The starting design was a 71-residue, three-helix minibinder lying across a largely helical surface of its target, a very-short-patch-repair endonuclease from Thermoactinomycetaceae.

Target sequence: MKVIYHLHKLHSYLKKRIIIRRKKRYRQIKVISSIRAFFRAGSMVIESWILGEKAKWDYQYTKTHSPIERKLYNALKNKYRPKTQVKCGRYSIDIAIPKYKIAIETDGKAYHSSYKQKKHNRGKTQYLEGLGWTVLRFSGSQVNGKMGLVIFQIEKAVLAYKPPLYKRLGKKLRKALFRL

Starting binder: DDDDEDITEEQAELNLEAAERFHRLLSRLQAQSPEKAEKAREESRRILAQAQANGEVSARTAELMRLIIDS

A model of the two together, with the target as the first chain:
């Protein structure tokens, strides 16, 4: 009974905002994506605990839109504290490392990879670079088959944000870590 | 951050559906183990506070979500 009342309040609040306010779609989308992602992440953890399994709450993971994004996020999460689906103007950055202002975009394998999609990607990159982001774009094939090189490019971008001394170490670190 | 935001009715319904599922699962956990259910509520509150601090949910939205967690 008590929870039904609270669910009704949330639902009415969200619907009221739809009816009354129709501006700044990007902020509303972020809020609603965060609401859904939050409850989905909690549901996954609770389901695991009902089954007697260990699970950790990671709502940045549940905000990802594709398996490729999730795979790359998992590879970065322990070292860089990345955020996912970060709103920036009318665009959403797939994976961001805000400390180094790195925006990482993943391209799914599109059956209709068209020049429209290429034009959209270029506009997004120009917009983000205009705001000071370093934009890196990786294909599903690179993430699936060449993760070591993907991580090296990201680490190279991180080191380029630091003083020049660290540039010389980036290549050696890649070879030491990934035997490339 | 409480004004000038749009969503579709479909998006609002999806948010409600996710909240209802969360509560249903939390209720199942409560019946199985009240201790684990309280731990799930504590973790939920902590993560919600982080989301609010990061600006990912407004204060008003976080208040409503907290009421759902605590029911």

All structures and outcomes here reflect a model's predictions, and none was measured at the bench.

Binder helix 1 ran from the target's Leu7 and His11 past Phe39 to Ile46 and Ile50. Helix 2 covered the target's Phe38, Trp49 and Trp57, the following loop reached Tyr59 and Lys63, and helix 3 rested against His6, Tyr13 and Ile35. Each design mutated the best binder so far, called the template, and was compared with it.

The first design combined I47Q, Q50E and A51P in helix 2. Ile47 had touched the target's Phe38, Trp57 and Tyr59, Gln50 had no stable partner, and Ala51 grazed Tyr59. The predicted effect was positive, and this became the template. Gln47 kept only Trp57, but Glu50 and Pro51 both met Tyr59, and Glu50 hydrogen-bonded to the target's Gln60. This new foothold plausibly outweighed the lost packing.

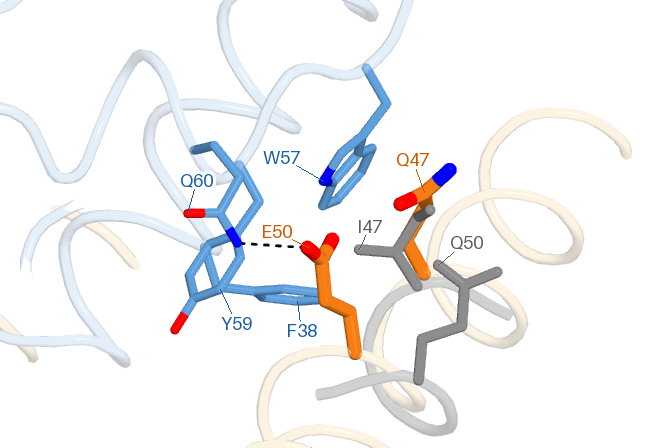
I47Q and Q50E by the target's Phe38, Trp57, Tyr59 and Gln60, with old side chains gray, new ones orange and target residues blue. In every panel, a dashed line is a polar contact in that particular model; a bond that most other predictions lack is treated as absent in the text.

Next came E10D, E56L and L64F. Glu10 had no lasting contact, Glu56 made a hydrogen bond to the target's Tyr59 and a salt bridge to Lys63, and Leu64 lay against Lys9, Leu10 and Tyr13. The combination was computed to be unfavorable. The binder shifted, Asp10 stayed free and Phe64 kept the same neighbors. Leu56 touched the target's His65 but could not replace the polar bonds, a likely cost.

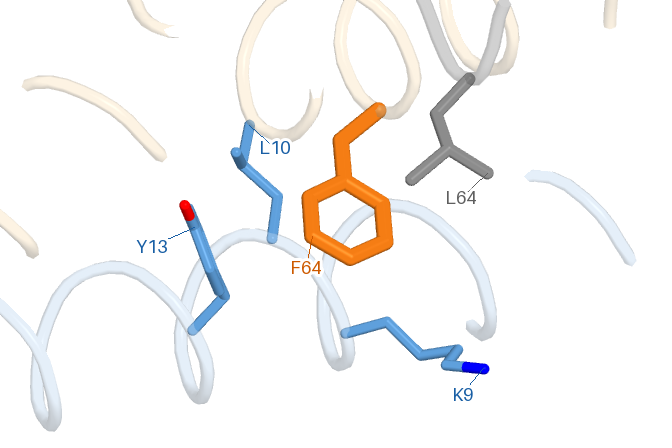
L64F beside the target's Lys9, Leu10 and Tyr13.

Design 3 carried E5L, A18W and L48W. Glu5 had only skimmed the target, while Ala18 touched its Arg36 and Leu48 its Phe38. The predicted effect was negative. Leu5 reached the target's Lys15 and Ile19, Trp18 spread across Arg36, Phe39, Arg40 and Ser43, and Trp48 added Ile35. However, the binder moved and lost contacts near its N-terminus, suggesting that the added bulk did not fit the original arrangement.

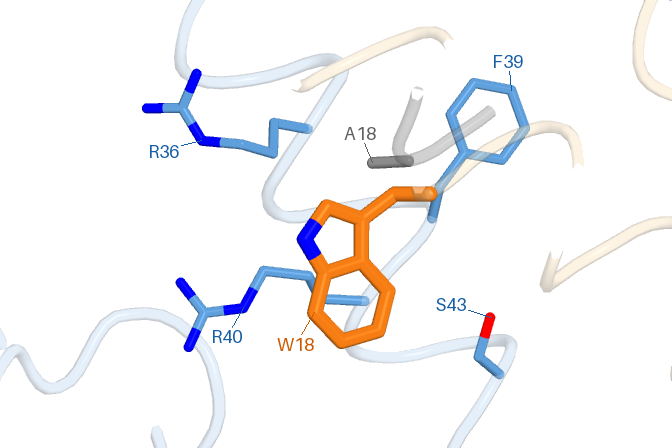
A18W with the target's Arg36, Phe39, Arg40 and Ser43.

R28L and E56N replaced an arginine resting on the target's Ile50 and the glutamate bonded to Tyr59 and Lys63. This pair was computed to be unfavorable. Leu28 hardly reached Ile50, and Asn56 hydrogen-bonded to the target's Ser34 instead. A shorter, neutral amide was probably a poor substitute for a carboxylate facing lysine.

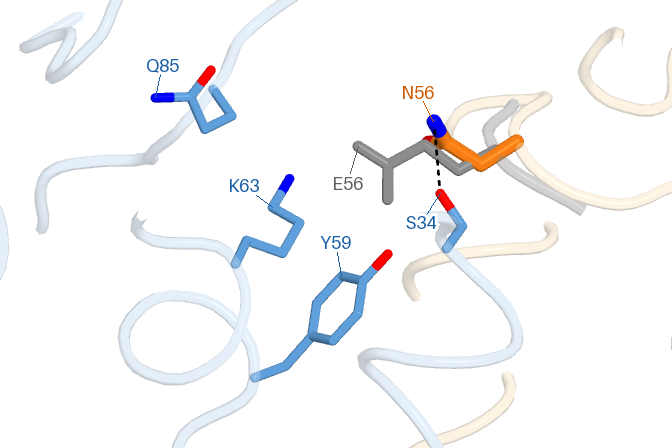
E56N among the target's Ser34, Tyr59, Lys63 and Gln85.

In design 5, L29Y altered a leucine nestled among the target's Ile46, Trp49 and Ile50, and T61I a threonine on Ile35. The predicted effect was strongly negative. Tyr29 kept those neighbors, but the binder was displaced and Ile61 met the target's Trp57 instead. Crowding by either larger side chain could explain the movement.

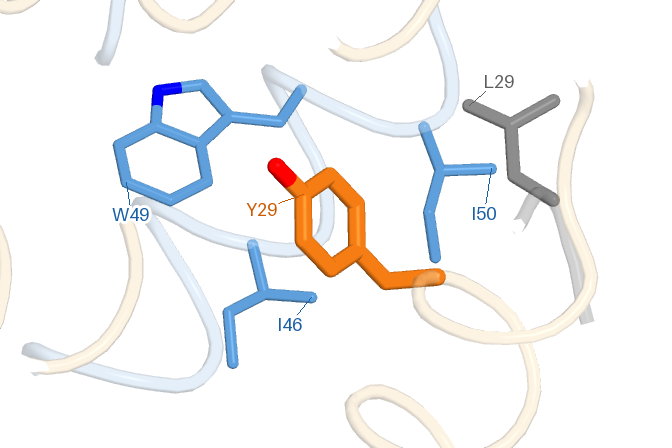
L29Y at the target's Ile46, Trp49 and Ile50, with the old binder superposed on the new pose.

E43K and E56K reversed two charges: Glu43 had brushed the target's Trp57, and Glu56 paired with Lys63. The design was computed to be highly unfavorable. Lys43 lay on the target's Trp49, while Lys56 gave up the bonds to Tyr59 and Lys63 and merely grazed Ser34. Repulsion from this lysine- and arginine-rich target may have compounded the loss.

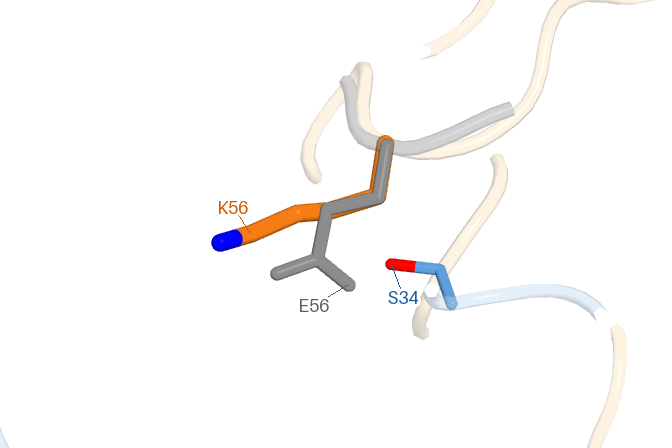
E56K near the target's Ser34, with the old binder overlaid on the new pose.

Design 7 paired E17Q, at a position with no regular partner, with E43L, at the edge of the target's Trp57. The predicted effect was positive, and both mutations entered the template. Gln17 remained free, whereas Leu43 packed against the target's Trp49 and Trp57. A hydrophobic side chain suits these aromatic rings, making leucine the likelier contributor, though it was not tested alone.

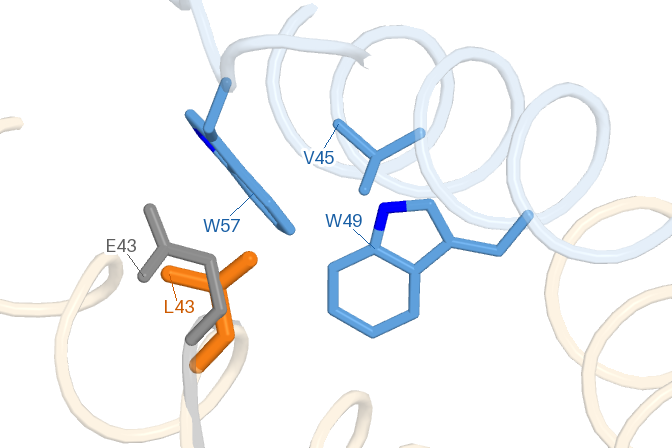
E43L beside the target's Val45, Trp49 and Trp57.

N15Y and F22R followed. Asn15 had touched the target's Ile35 and hydrogen-bonded to the Arg36 backbone, while Phe22 covered Phe39, Gly42 and Ile46. The computed effect was about neutral, so the template stayed. Tyr15 filled a broad patch including the target's Leu10, Leu14 and Ile32 and hydrogen-bonded to His11. Arg22 lost Gly42, and helix 2 lost some tryptophan packing, so gains and losses may have canceled.

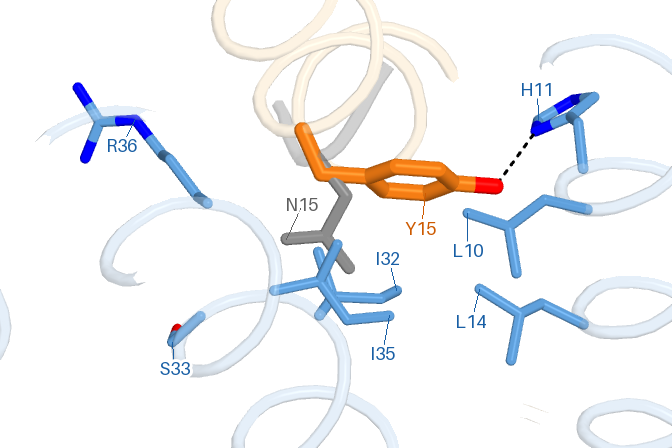
N15Y among the target's Leu10, His11, Leu14, Ile32, Ile35 and Arg36.

Design 9 introduced L14Y, where leucine had touched the target's Arg36, and N54Q, where asparagine had hydrogen-bonded to Lys83. It was computed to be favorable and became the template. Tyr14 found no consistent partner, but Gln54 hydrogen-bonded to the target's Gln60 while still touching Lys83. Glutamine's extra reach probably helped, although a contribution from Tyr14 could not be excluded.

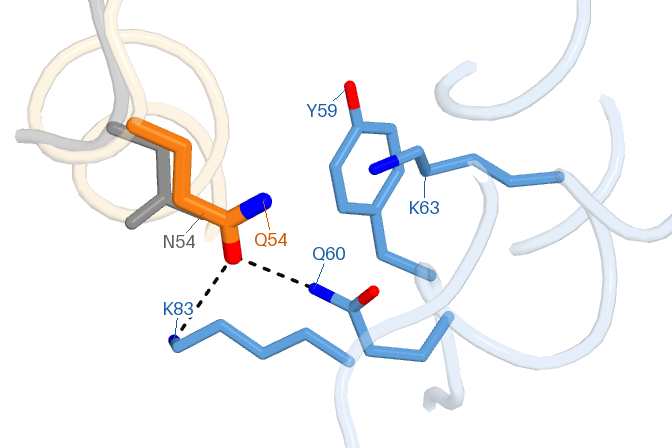
N54Q with the target's Tyr59, Gln60, Lys63 and Lys83.

L26W enlarged a residue on the target's Ile46, and I68V shortened one on Leu7 and Phe39. The predicted effect was negligible, and neither was kept. Trp26 still touched only Ile46, and Val68 retained its neighbors while adding the target's His6. Both sites seemed to tolerate a change in hydrophobic size.

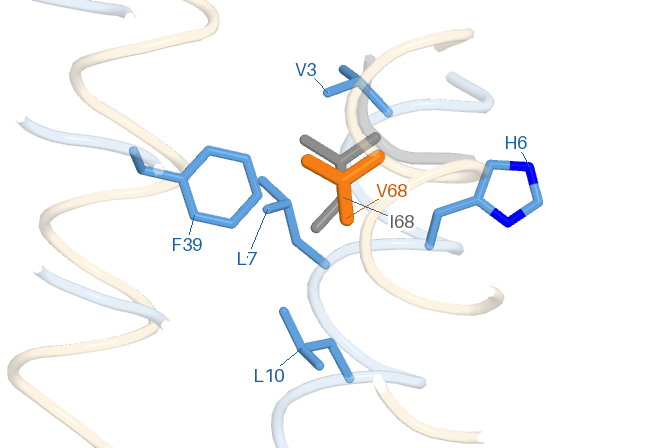
I68V against the target's Val3, His6, Leu7, Leu10 and Phe39.

Design 11 made L43I, on the target's Trp49 and Trp57, and I69T, on Phe38. Together they were computed to be unfavorable. Both new residues kept the same partners, so the contacts did not explain the decline. Isoleucine's lower helix propensity or threonine's polarity beside an aromatic ring might have mattered.

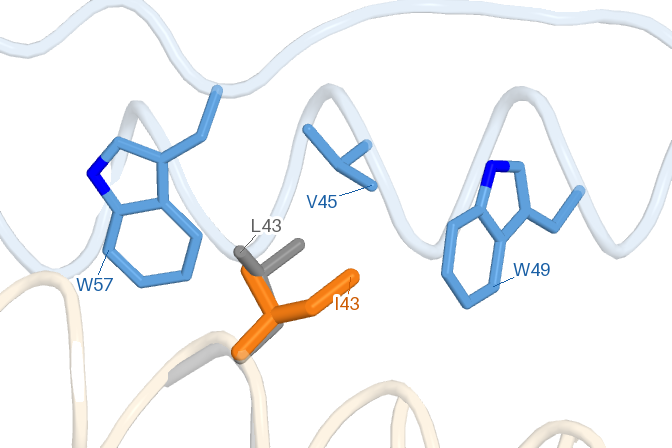
L43I by the target's Val45, Trp49 and Trp57.

Q47F, Q54N and E56V changed residues that engaged, respectively, the target's Trp57, its Gln60 and Lys83, and its Tyr59 and Lys63. A large negative effect was predicted. Phe47 stayed on Trp57, but Asn54 lost its partners and Val56 only skimmed the target's Val31 and Ser34. Binder Glu50 also released Gln60, and Pro51 left Tyr59, suggesting that these neighboring interactions supported one another.

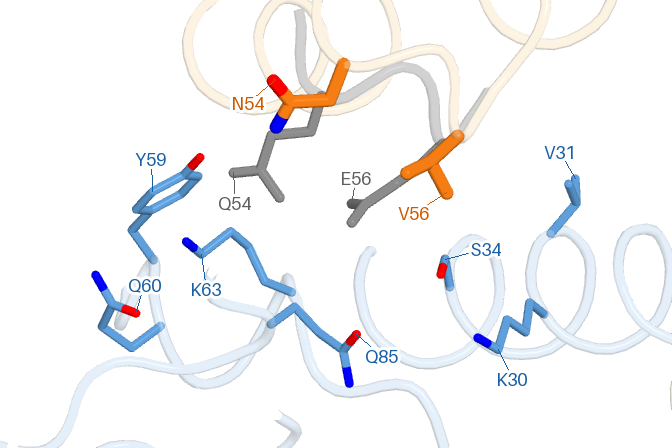
E56V and Q54N near the target's Val31, Ser34, Tyr59, Gln60 and Lys63.

Design 13 combined A12T, E50N and P51Y. Ala12 had no persistent contact, Glu50 and Pro51 lay on the target's Tyr59, and Glu50 also bonded to Gln60. The result was computed to be strongly unfavorable. Thr12 gained the target's His11 and Leu14, and Tyr51 added Ser34 and Phe38, but Asn50 disengaged. Binder Gln54 and Glu56 lost their bonds to Gln60, Tyr59 and Lys63, so the new packing apparently could not make up for the polar network.

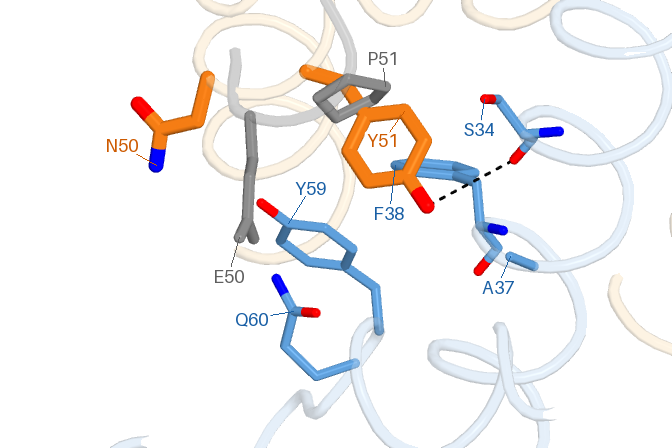
P51Y and E50N with the target's Ser34, Phe38, Tyr59 and Gln60.

L16E, Q32M and Q47F came next. Leu16 had no stable contact in the template, Gln32 hydrogen-bonded to the backbone of the target's Ile50, and Gln47 touched Trp57. The predicted effect was sharply negative. The model could not place this binder reliably, leaving no contacts to interpret. Methionine's inability to donate that hydrogen bond was one possible cause, and Phe47, shared with design 12, another.

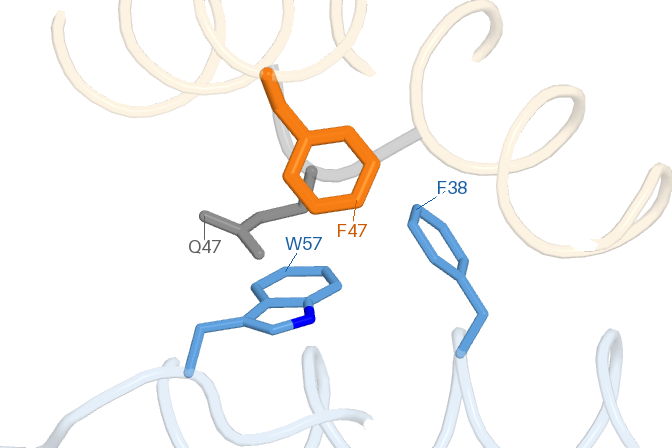
Q47F by the target's Phe38 and Trp57, with the variant placed on the earlier design's pose.

Design 15 carried A12Y, E20A and R28L. Ala12 was unengaged, Glu20 touched the target's Leu7, and Arg28 its Ile50. Essentially no change was predicted, and the template stood. Tyr12 spread over the target's His11, Leu14, Lys15, Ile18 and Ile32, perhaps offsetting the fading contacts of Ala20 and Leu28. That R28L was tolerated here pointed toward E56N as the problem in design 4.

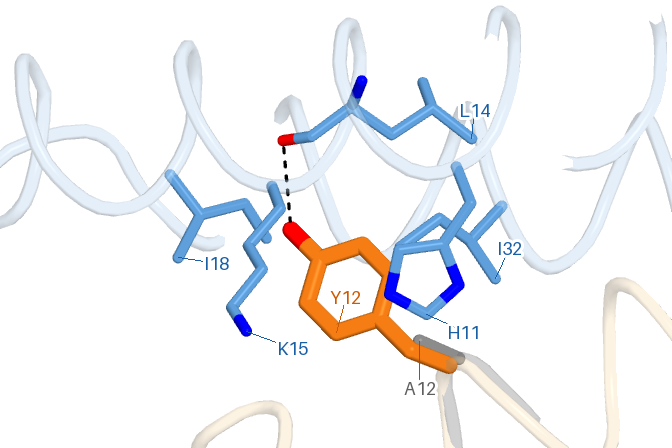
A12Y against the target's His11, Leu14, Lys15, Ile18 and Ile32.

The best binder overall was design 9, carrying L14Y, E17Q, E43L, I47Q, Q50E, A51P and N54Q. It was computed to be far more favorable than the start, with a confidently modelled interface.

Final binder: DDDDEDITEEQAEYNLQAAERFHRLLSRLQAQSPEKAEKARELSRRQLAEPQAQGEVSARTAELMRLIIDS

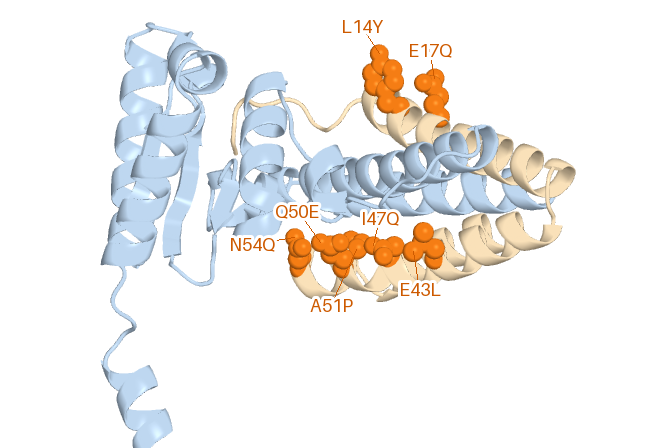
The final complex, with the target pale blue, the binder pale orange and side chains that differ from the start as orange spheres.

For this target, the predictions favored a hydrophobic core with a polar network beside it. Binder Phe22, Leu25 and Leu29 covered the target's Phe39, Ile46 and Ile50, while Leu48, Met65 and Ile69 covered Phe38, and Leu43 suited Trp49 and Trp57. The preferred network used long polar side chains, with Glu50 and Gln54 facing the target's Gln60 and Glu56 facing Tyr59 and Lys63, alongside a compact Pro51 and glutamine at 47.

The predictions argued most consistently against replacing binder Glu56, since every design that did so fared worse. They also disfavored designs that shortened positions 50 or 54 or placed large aromatics at 18, 29, 47, 48, 51 or 64, although each such mutation came with others. Designs with aromatics at 12, 15 or 26 were tolerated without gain, so added contact alone was not enough to improve predicted binding.